The starting design is a 119-residue nanobody modelled against a bacterial HicB-like antitoxin domain-containing protein. Its CDR3 lies along a target strand and reaches a neighbouring loop, while its framework rests on a helix.

Target sequence: MMDHQYHINVFWSKEDKVWIADVPDLKPCSAHGDTPGEAIAEVQVAIGLWLDFAREHGHPIPEARYRPAIYAA

Starting nanobody: EVQLVESGGGLVQAGGSLRLFCAASGFTLSTYYDAWLRQAPGKRREWVALIEDDGEIHYAKSVKDRFTISRDNAKNTVSLQMNSLKPEDTAIYFCAKDIRSRDGDYMSWGQGTQVTVSS

A model of the two together, with the target as the first chain:
Amino acid sequence: MMDHQYHINVFWSKEDKVWIADVPDLKPCSAHGDTPGEAIAEVQVAIGLWLDFAREHGHPIPEARYRPAIYAA
Amino acid sequence: EVQLVESGGGLVQAGGSLRLFCAASGFTLSTYYDAWLRQAPGKRREWVALIEDDGEIHYAKSVKDRFTISRDNAKNTVSLQMNSLKPEDTAIYFCAKDIRSRDGDYMSWGQGTQVTVSS
């Protein structure tokens, strides 16, 4: 319901030669793609899967609290 | 580079069976879990079955008792036996693995294999 407001980090993996998208508030929740846009799209799918699994098992749904400093990254 | 390739999909009549296979290449397959996902036309991707590193298995309610996930660590393969198939099982099926990387862990899945169940 309010599950699409999570912060997403996107960065390049030198080892695997892919873009990784990661969701700090939903550890572990991440995905990859050949471009940053693809990684973001795939992690949206992973968010949905994470939340569906948590709801089915009665696990708490974390708040979207992560806010990194823009210039510290 | 890690690659996952699903196979075994096809067209089958309701009540039939298919067995899907997941092949992984390009690496050391050190994972915490293996899973099967699916995506039906116009719907969000959903999890179907999951097997954890310790062998604990979970199924979505819609497939429980009809589908069986299995893993062969010696052959580095994961499969999904699908019995009593229904038209609502029609979807692209993806295998998924949690990939361990020095740059960060991430979920990966292949391009998928189409399963079509006709009524």
């Amino acid at each position: 319901m309010m599950d699409h407001q999570y912060h997403i980090n996107v960065f390049w993996s030198k080892e695997d030669k892919v873009w990784i998208a990661d969701v700090p508030d939903l550890k572990p929740c991440s995905a990859h793609g050949d471009t940053p846009g693809e990684a973001i799209a795939e992690v949206q799918v992973a968010i949905g899967l994470w939340l569906d699994f948590a709801r089915e098992h009665g696990h708490p749904i974390p708040e979207a609290r992560y806010r990194p400093a823009i210039y510290a990254a | 580079e890690v690659q996952l390739v699903e196979s075994g999909g096809g067209l089958v009549q309701a009540g039939g069976s298919l067995r899907l296979f997941c092949a992984a290449s390009g690496f050391t397959l050190s994972t915490y879990y293996d899973a099967w996902l699916r995506q039906a036309p116009g719907k969000r991707r959903e999890w179907v079955a999951l097997i954890e590193d310790d062998g604990e298995i979970h199924y979505a309610k819609s497939v429980k008792d009809r589908f069986t996930i299995s893993r062969d660590n010696a052959k580095n393969t994961v499969s999904l036996q699908m019995n009593s198939l229904k038209p609502e099982d029609t979807a692209i099926y993806f295998c998924a693995k949690d990939i361990r990387s020095r740059d960060g862990d991430y979920m990966s899945w292949g391009q998928g294999t189409q399963v079509t169940v006709s009524s």

Numbering runs sequentially along each chain and follows no antibody scheme. In CDR3, the backbones of Asp105 and Met107 hydrogen-bond to target Ser30, and Ser108 bonds to target His32. Binder Tyr106 lies across target Ile20, Ser30, Ala31 and His32 and hydrogen-bonds to target Asp16. Binder residues 101 to 103 meet the acidic stretch from target Ser13 to Asp16. Framework residues Leu37, Arg45, Trp47 and Trp109 cover the target helix between Glu42 and His57.

All structures here, and all verdicts on binding, come from computation rather than measurement. Each variant carries mutations in the binder and is compared with the parent sequence, the best design up to that point.

Q: Does the variant with aspartate 98 to phenylalanine and arginine 102 to glycine outperform the starting design at binding?

A: Yes, it is predicted to outperform it, and it becomes the parent sequence. Asp98 has no steady partner, whereas Phe98 rests against target Pro28, a natural pairing of two rings. Gly102 gives up arginine's packing against target Glu15 but keeps the backbone hydrogen bond to it. The new ring contact is a plausible cause, though this variant alone cannot separate the mutations.

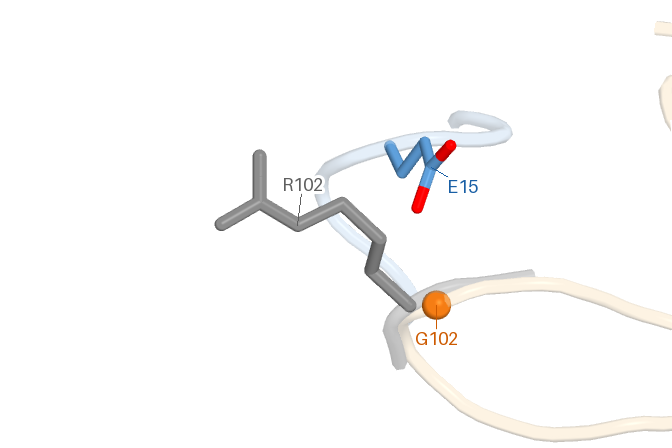
Arginine 102 to glycine beside target Glu15, with the old side chain in gray, the new residue in orange and the target in blue. In every panel, a dashed line is a polar contact in that particular model; only those that persist from model to model count as bonds in the text.

Q: True or false: compared with the parent sequence, aspartate 105 to histidine changes binding very little.

A: False; predicted binding deteriorates. Either residue bonds to target Ser30 through its backbone, so the local contact does not explain the loss. Elsewhere, binder His58 loses a hydrogen bond to target His57, and binder Asp103 stops packing against target Glu15.

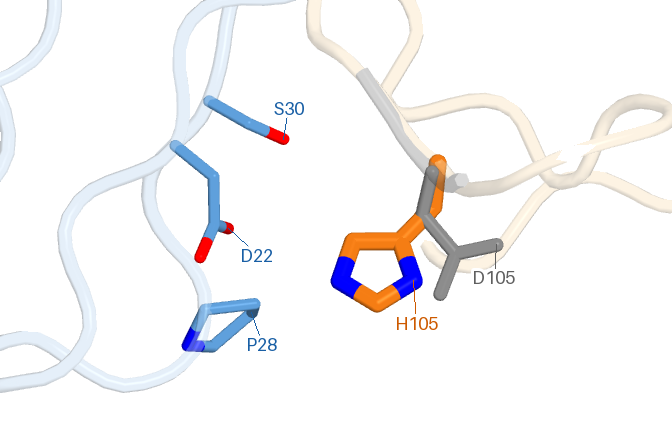
Aspartate 105 to histidine, with target Asp22, Pro28 and Ser30.

Q: Should histidine 58 to tyrosine be avoided?

A: Not necessarily; it is predicted to be neutral, and the parent sequence stays. At this CDR2 position, both rings lie against Phe53 and His57 of the target helix. Tyrosine forfeits the hydrogen bond to His57 at no evident cost.

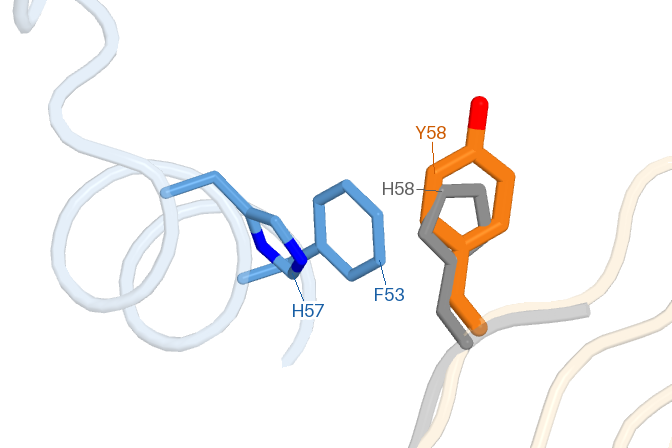
Histidine 58 to tyrosine, with target Phe53 and His57.

Q: Does the serine 101 to threonine variant outperform the parent sequence?

A: No, it underperforms in predicted binding. Threonine keeps the hydrogen bond to target Asp16 and adds packing against it. The extra methyl group may sit poorly beside a carboxylate, but the contacts show no clear cause.

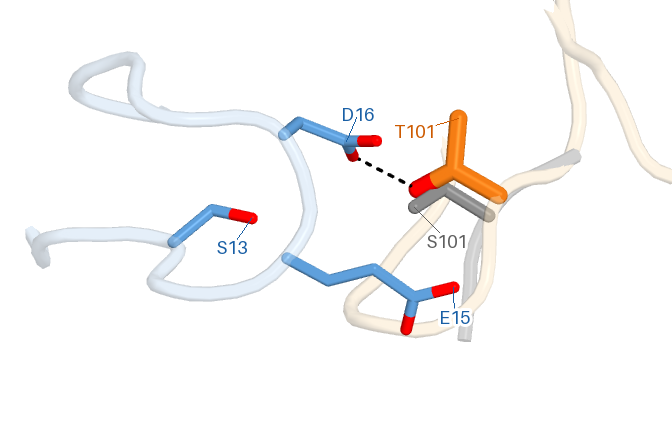
Serine 101 to threonine, with target Ser13, Glu15 and Asp16.

Q: True or false: tyrosine 106 to tryptophan makes little difference to binding.

A: False; computed binding deteriorates sharply. Tyrosine offers a ring to the target's strands and a hydroxyl to its Asp16. Tryptophan loses that hydrogen bond and the packing against target Ile20 and Ser30, while binder Ser108 loses its bond to target His32. The larger ring probably cannot settle into the same place.

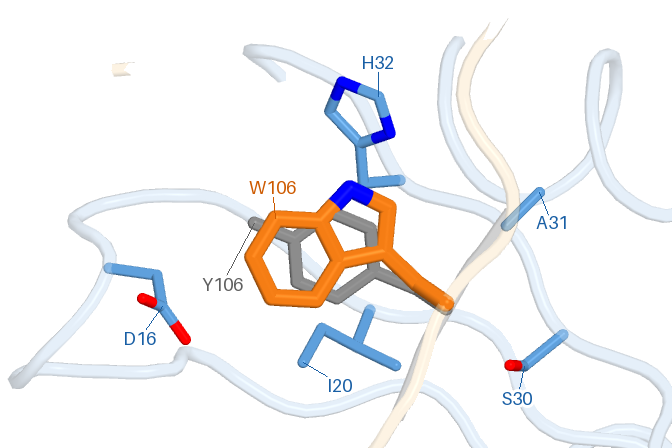
Tyrosine 106 to tryptophan, with target Asp16, Ile20, Ser30, Ala31 and His32.

Q: Should glycine 104 to valine together with tyrosine 106 to tryptophan be avoided?

A: Yes, predicted binding drops, though less than with tryptophan alone. Gly104 only grazes target Ile20, whereas valine packs against both Ile20 and Phe11. Trp106 now reaches target Ile20 and Ser30 and bonds to target His32. Valine seems to help accommodate the large ring, but the bond to target Asp16 is still missing.

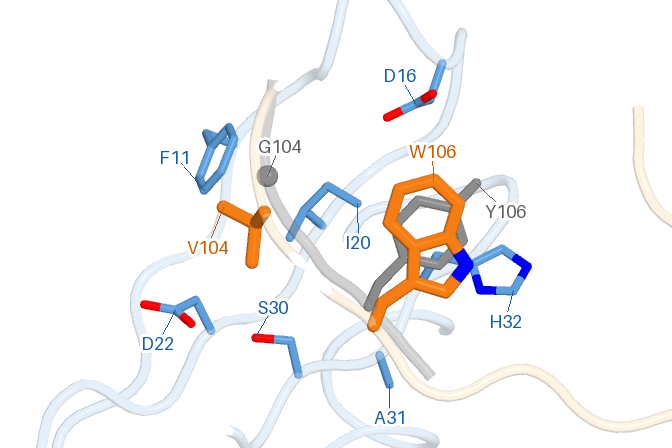
Glycine 104 to valine and tyrosine 106 to tryptophan, with target residues including Phe11, Asp16, Ile20 and His32.

Q: Does the variant with histidine 58 to tyrosine and glycine 102 to arginine outperform the parent sequence?

A: No, they are predicted to perform alike, and neither mutation is kept. Arg102 packs against target Glu15 again, and binder Ser101 regains a hydrogen bond to it. Since Tyr58 alone is neutral, arginine appears neutral too, which points to Phe98 as the source of the earlier gain.

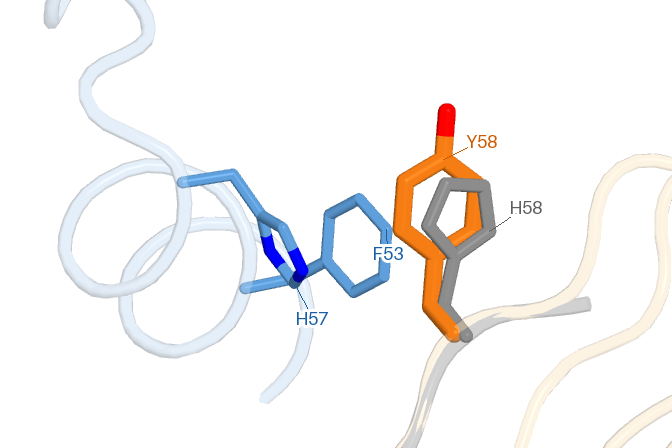
Histidine 58 to tyrosine, beside target Phe53 and His57.

Q: True or false: histidine 58 to serine changes binding very little.

A: True, according to the prediction, and the parent sequence stays. The short serine makes no lasting contact with target Phe53 or His57. The histidine's contacts at this end of the helix apparently contribute little.

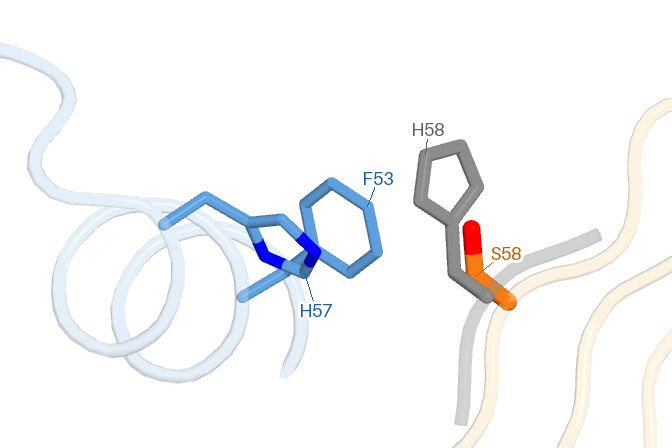
Histidine 58 to serine, with target Phe53 and His57.

Q: Should the combination of histidine 58 to aspartate, glycine 104 to valine and tyrosine 106 to leucine be avoided?

A: Yes, modelled binding drops. Asp58 holds target His57 but leaves Phe53, and Val104 meets target Ile20. Leu106 still covers target Ile20, Ala31 and His32, yet has no hydroxyl to offer Asp16. Binder Asp103 also loses its bonds to the backbone of target Lys14 and Glu15. A looser hold on that loop is a likely cause, though no single mutation can be blamed.

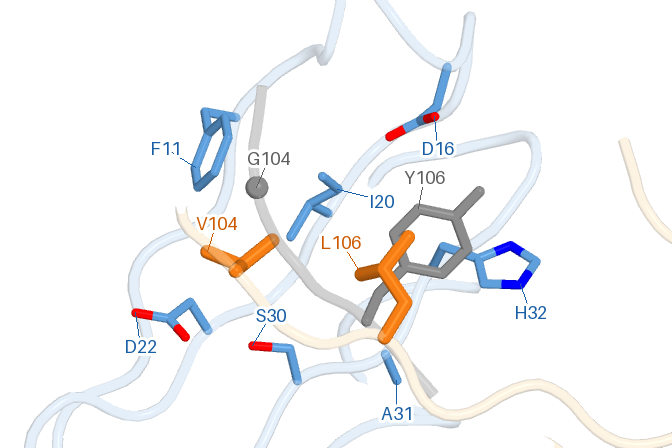
Tyrosine 106 to leucine and glycine 104 to valine, with target residues including Asp16, Ile20, Ala31 and His32.

Q: Does the variant with glycine 102 to glutamine and serine 108 to aspartate outperform the parent sequence?

A: No, it is predicted to underperform. Both positions keep their hydrogen bonds and add packing, Gln102 against target Glu15 and Asp108 against target His32. These contacts do not explain the decline, although another negative charge may be unwelcome on an already acidic target.

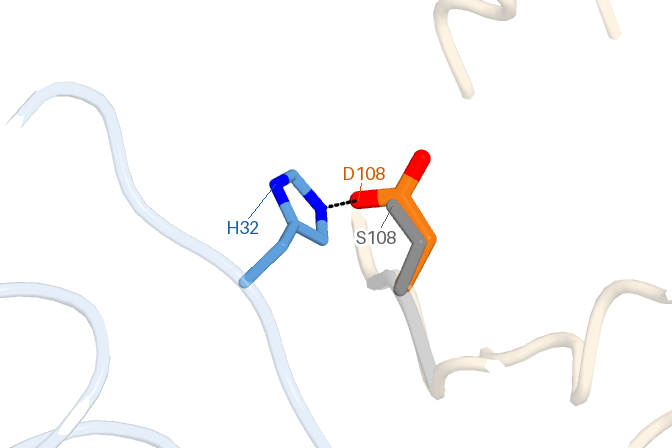
Serine 108 to aspartate, with target His32.

Q: True or false: leucine 50 to tryptophan, serine 101 to lysine and serine 108 to histidine together change binding very little.

A: False; predicted binding deteriorates severely, and the nanobody can no longer be placed reliably. In the parent sequence, Leu50 brushes target Phe53, while the two serines bond to target Asp16 and His32. Every replacement is bulkier, so crowding is plausible, but there are no dependable new contacts to confirm it.

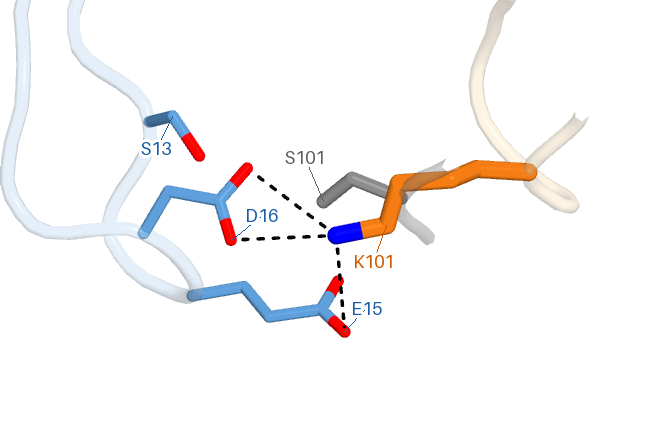
Serine 101 to lysine, with target Ser13, Glu15 and Asp16.

Q: Should aspartate 103 to histidine, aspartate 105 to glutamine and methionine 107 to valine be avoided as a set?

A: Yes, computed binding drops steeply, leaving no trustworthy bound arrangement. Asp103 normally bonds to the backbone of target Lys14 and Glu15, despite the like charge on Glu15. Binder positions 105 and 107 hold target Ser30 through their backbones. Altering the loop and strand attachments at once may unseat CDR3.

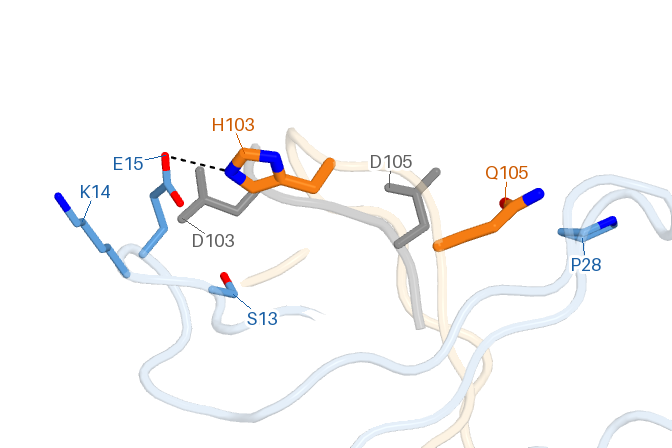
Aspartate 103 to histidine and aspartate 105 to glutamine, with target Ser13, Lys14, Glu15 and Pro28.

Q: Does the variant with histidine 58 to tyrosine, phenylalanine 98 to methionine and methionine 107 to threonine outperform the parent sequence?

A: No, its expected binding is weaker. Met98 still touches target Pro28, but without a flat ring. Thr107 adds a hydrogen bond to the backbone of target Ser30 and loses methionine's contact with target Leu49. Because Tyr58 is neutral alone, the cost probably lies at 98, 107 or both.

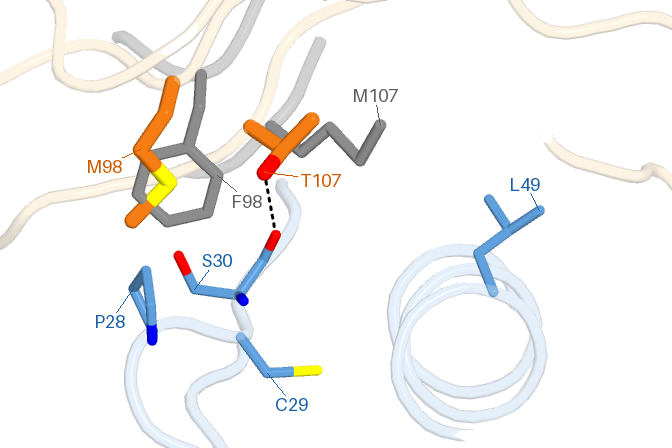
Methionine 107 to threonine and phenylalanine 98 to methionine, with target Pro28, Cys29, Ser30 and Leu49.

Q: True or false: phenylalanine 98 to aspartate with glycine 104 to alanine leaves binding much as it is.

A: False; modelled binding deteriorates. Asp98 lets go of target Pro28, and Ala104 only skims target Phe11 and Ile20. Binder Gly102 also loses its backbone bond to target Glu15. The result fits a useful role for Phe98, though alanine may share the blame.

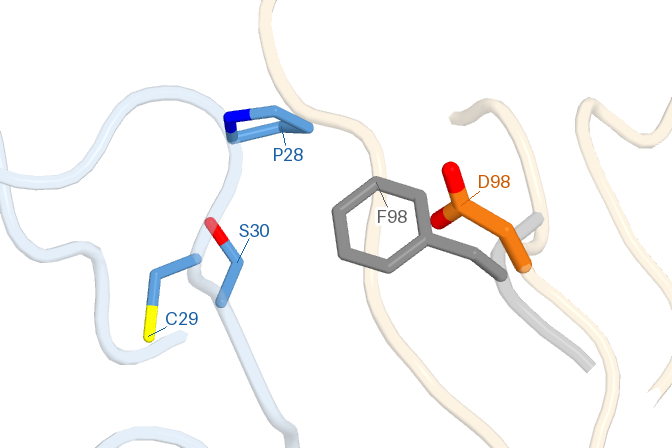
Phenylalanine 98 to aspartate, with target Pro28, Cys29 and Ser30.

Q: Should the combination of histidine 58 to tyrosine, arginine 100 to leucine and methionine 107 to leucine be avoided?

A: No, it boosts predicted binding, and all three mutations enter the parent sequence. Tyr58 lies against target Phe53 and His57, and neither residue at 100 has a steady target partner. Leu107 keeps the backbone bond to target Ser30 but loses contact with target Leu49, so that contact seems dispensable. The gain is not explained by the contacts; one or both leucines might favor the bound shape of CDR3.

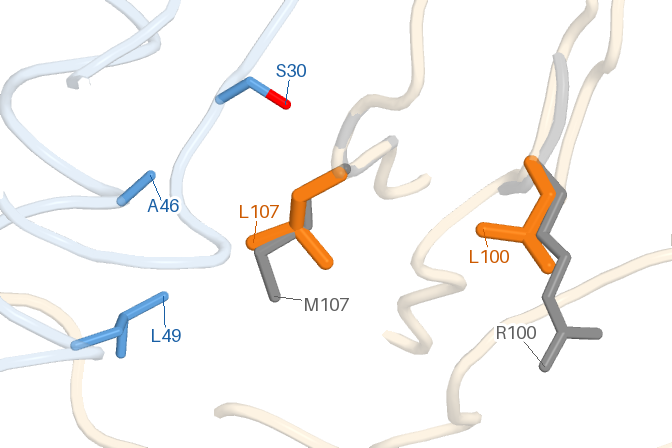
Methionine 107 to leucine and arginine 100 to leucine, with target Ser30, Ala46 and Leu49.

Q: Does the variant with phenylalanine 98 to leucine, glycine 102 to aspartate and tyrosine 106 to leucine outperform this new parent sequence?

A: No, it is predicted to underperform by a wide margin, and its position on the target is uncertain. It removes the rings that cover target Pro28 and the surface around target Ile20, and puts an acid at a position that adjoins target Glu15. Lost packing and charge repulsion could both contribute.

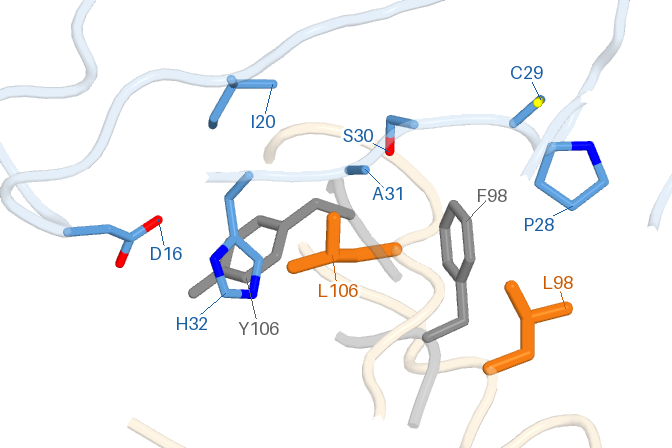
Tyrosine 106 to leucine and phenylalanine 98 to leucine, with target residues including Asp16, Ile20, Pro28 and His32.

Q: True or false: glycine 102 to arginine by itself changes binding very little.

A: True; computed binding is about the same, and glycine stays. Arginine keeps the backbone bond to target Glu15 and adds a salt bridge with it. Such bridges often yield little, perhaps here because the attraction is offset by shedding water and immobilizing a long side chain.

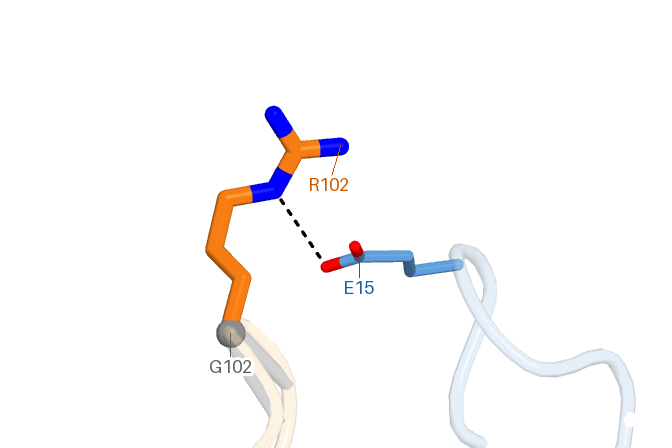
Glycine 102 to arginine, with target Glu15.

Q: Should glutamate 52 to tyrosine be avoided?

A: No, it boosts expected binding and joins the parent sequence. Glu52 in CDR2 has no stable target contact, while tyrosine lightly touches target Phe53. So faint a contact is an incomplete explanation, and removing a negative charge near that nonpolar ring may also help.

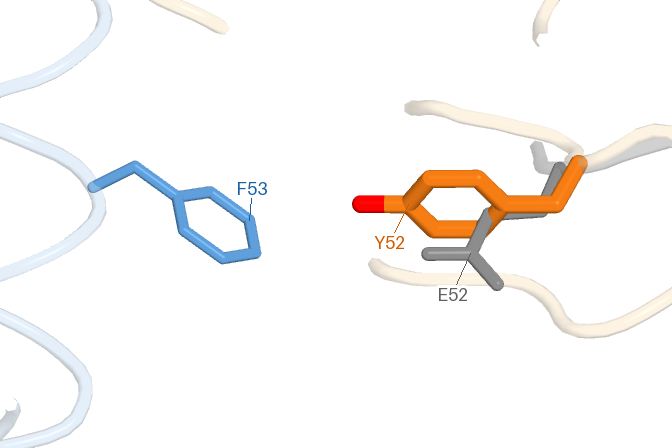
Glutamate 52 to tyrosine, with target Phe53.

Q: Does the variant with leucine 107 to isoleucine and serine 108 to aspartate outperform the parent sequence?

A: No, it underperforms in the prediction. Both positions keep their hydrogen bonds, while Ile107 adds packing against target Ala31 and Asp108 against target His32. Asp108 also appears in an earlier weaker variant, as does a side chain at 107 that branches next to the backbone. Either could be responsible, as neither is tested alone.

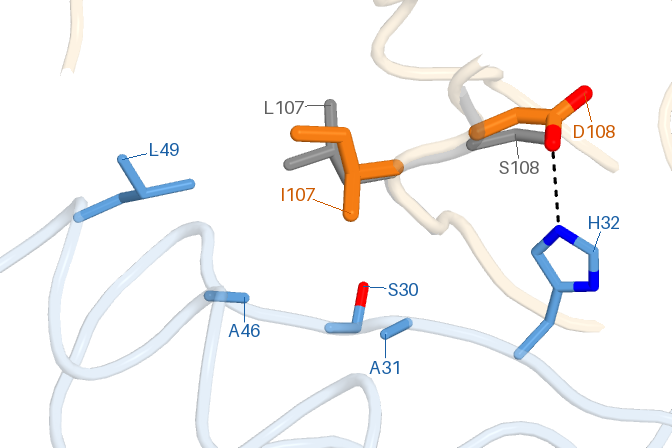
Leucine 107 to isoleucine and serine 108 to aspartate, with target Ser30, Ala31, His32, Ala46 and Leu49.

The best design overall carries Tyr52, Tyr58, Phe98, Leu100, Gly102 and Leu107. It is predicted to bind far better than the start, with moderate confidence in the modelled interface.

Final nanobody: EVQLVESGGGLVQAGGSLRLFCAASGFTLSTYYDAWLRQAPGKRREWVALIYDDGEIYYAKSVKDRFTISRDNAKNTVSLQMNSLKPEDTAIYFCAKFILSGDGDYLSWGQGTQVTVSS

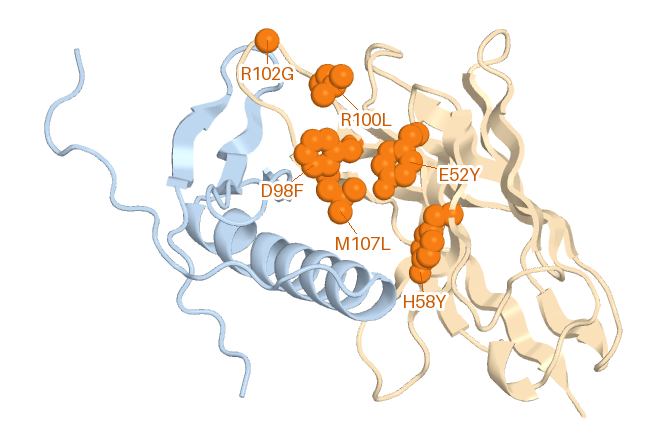
The whole final complex, with the target in pale blue, the binder in pale orange and the side chains that differ from the start as orange spheres.

The predictions favor a binder whose CDR3 backbone bonds to target Ser30 at positions 105 and 107, with phenylalanine at 98 against target Pro28 and tyrosine at 106 spanning the strands to reach target Asp16. Around these, they favor small hydrogen-bonding serines at 101 and 108, and retain aspartate at 103, which holds the target loop's backbone, and at 105. Leucines at 100 and 107 are favored as part of a set with Tyr58.

Along the target helix, the preferred design offers a largely nonpolar face. Binder Leu37, Trp47, Leu50 and Trp109 cover target Val45, Leu49 and Phe53, and tyrosine does better than glutamate at binder position 52. There is some freedom at 58, which accepts histidine, tyrosine or serine, and at 102, which accepts glycine or arginine.

The predictions argue against tryptophan at 106, threonine at 101 and histidine at 105. On evidence from combined mutations only, they also discourage losing the ring at 98 or 106, aspartate at 108, and valine, threonine or isoleucine at 107. Added contacts alone are a poor guide on this target, since several variants gain them with no gain in predicted binding.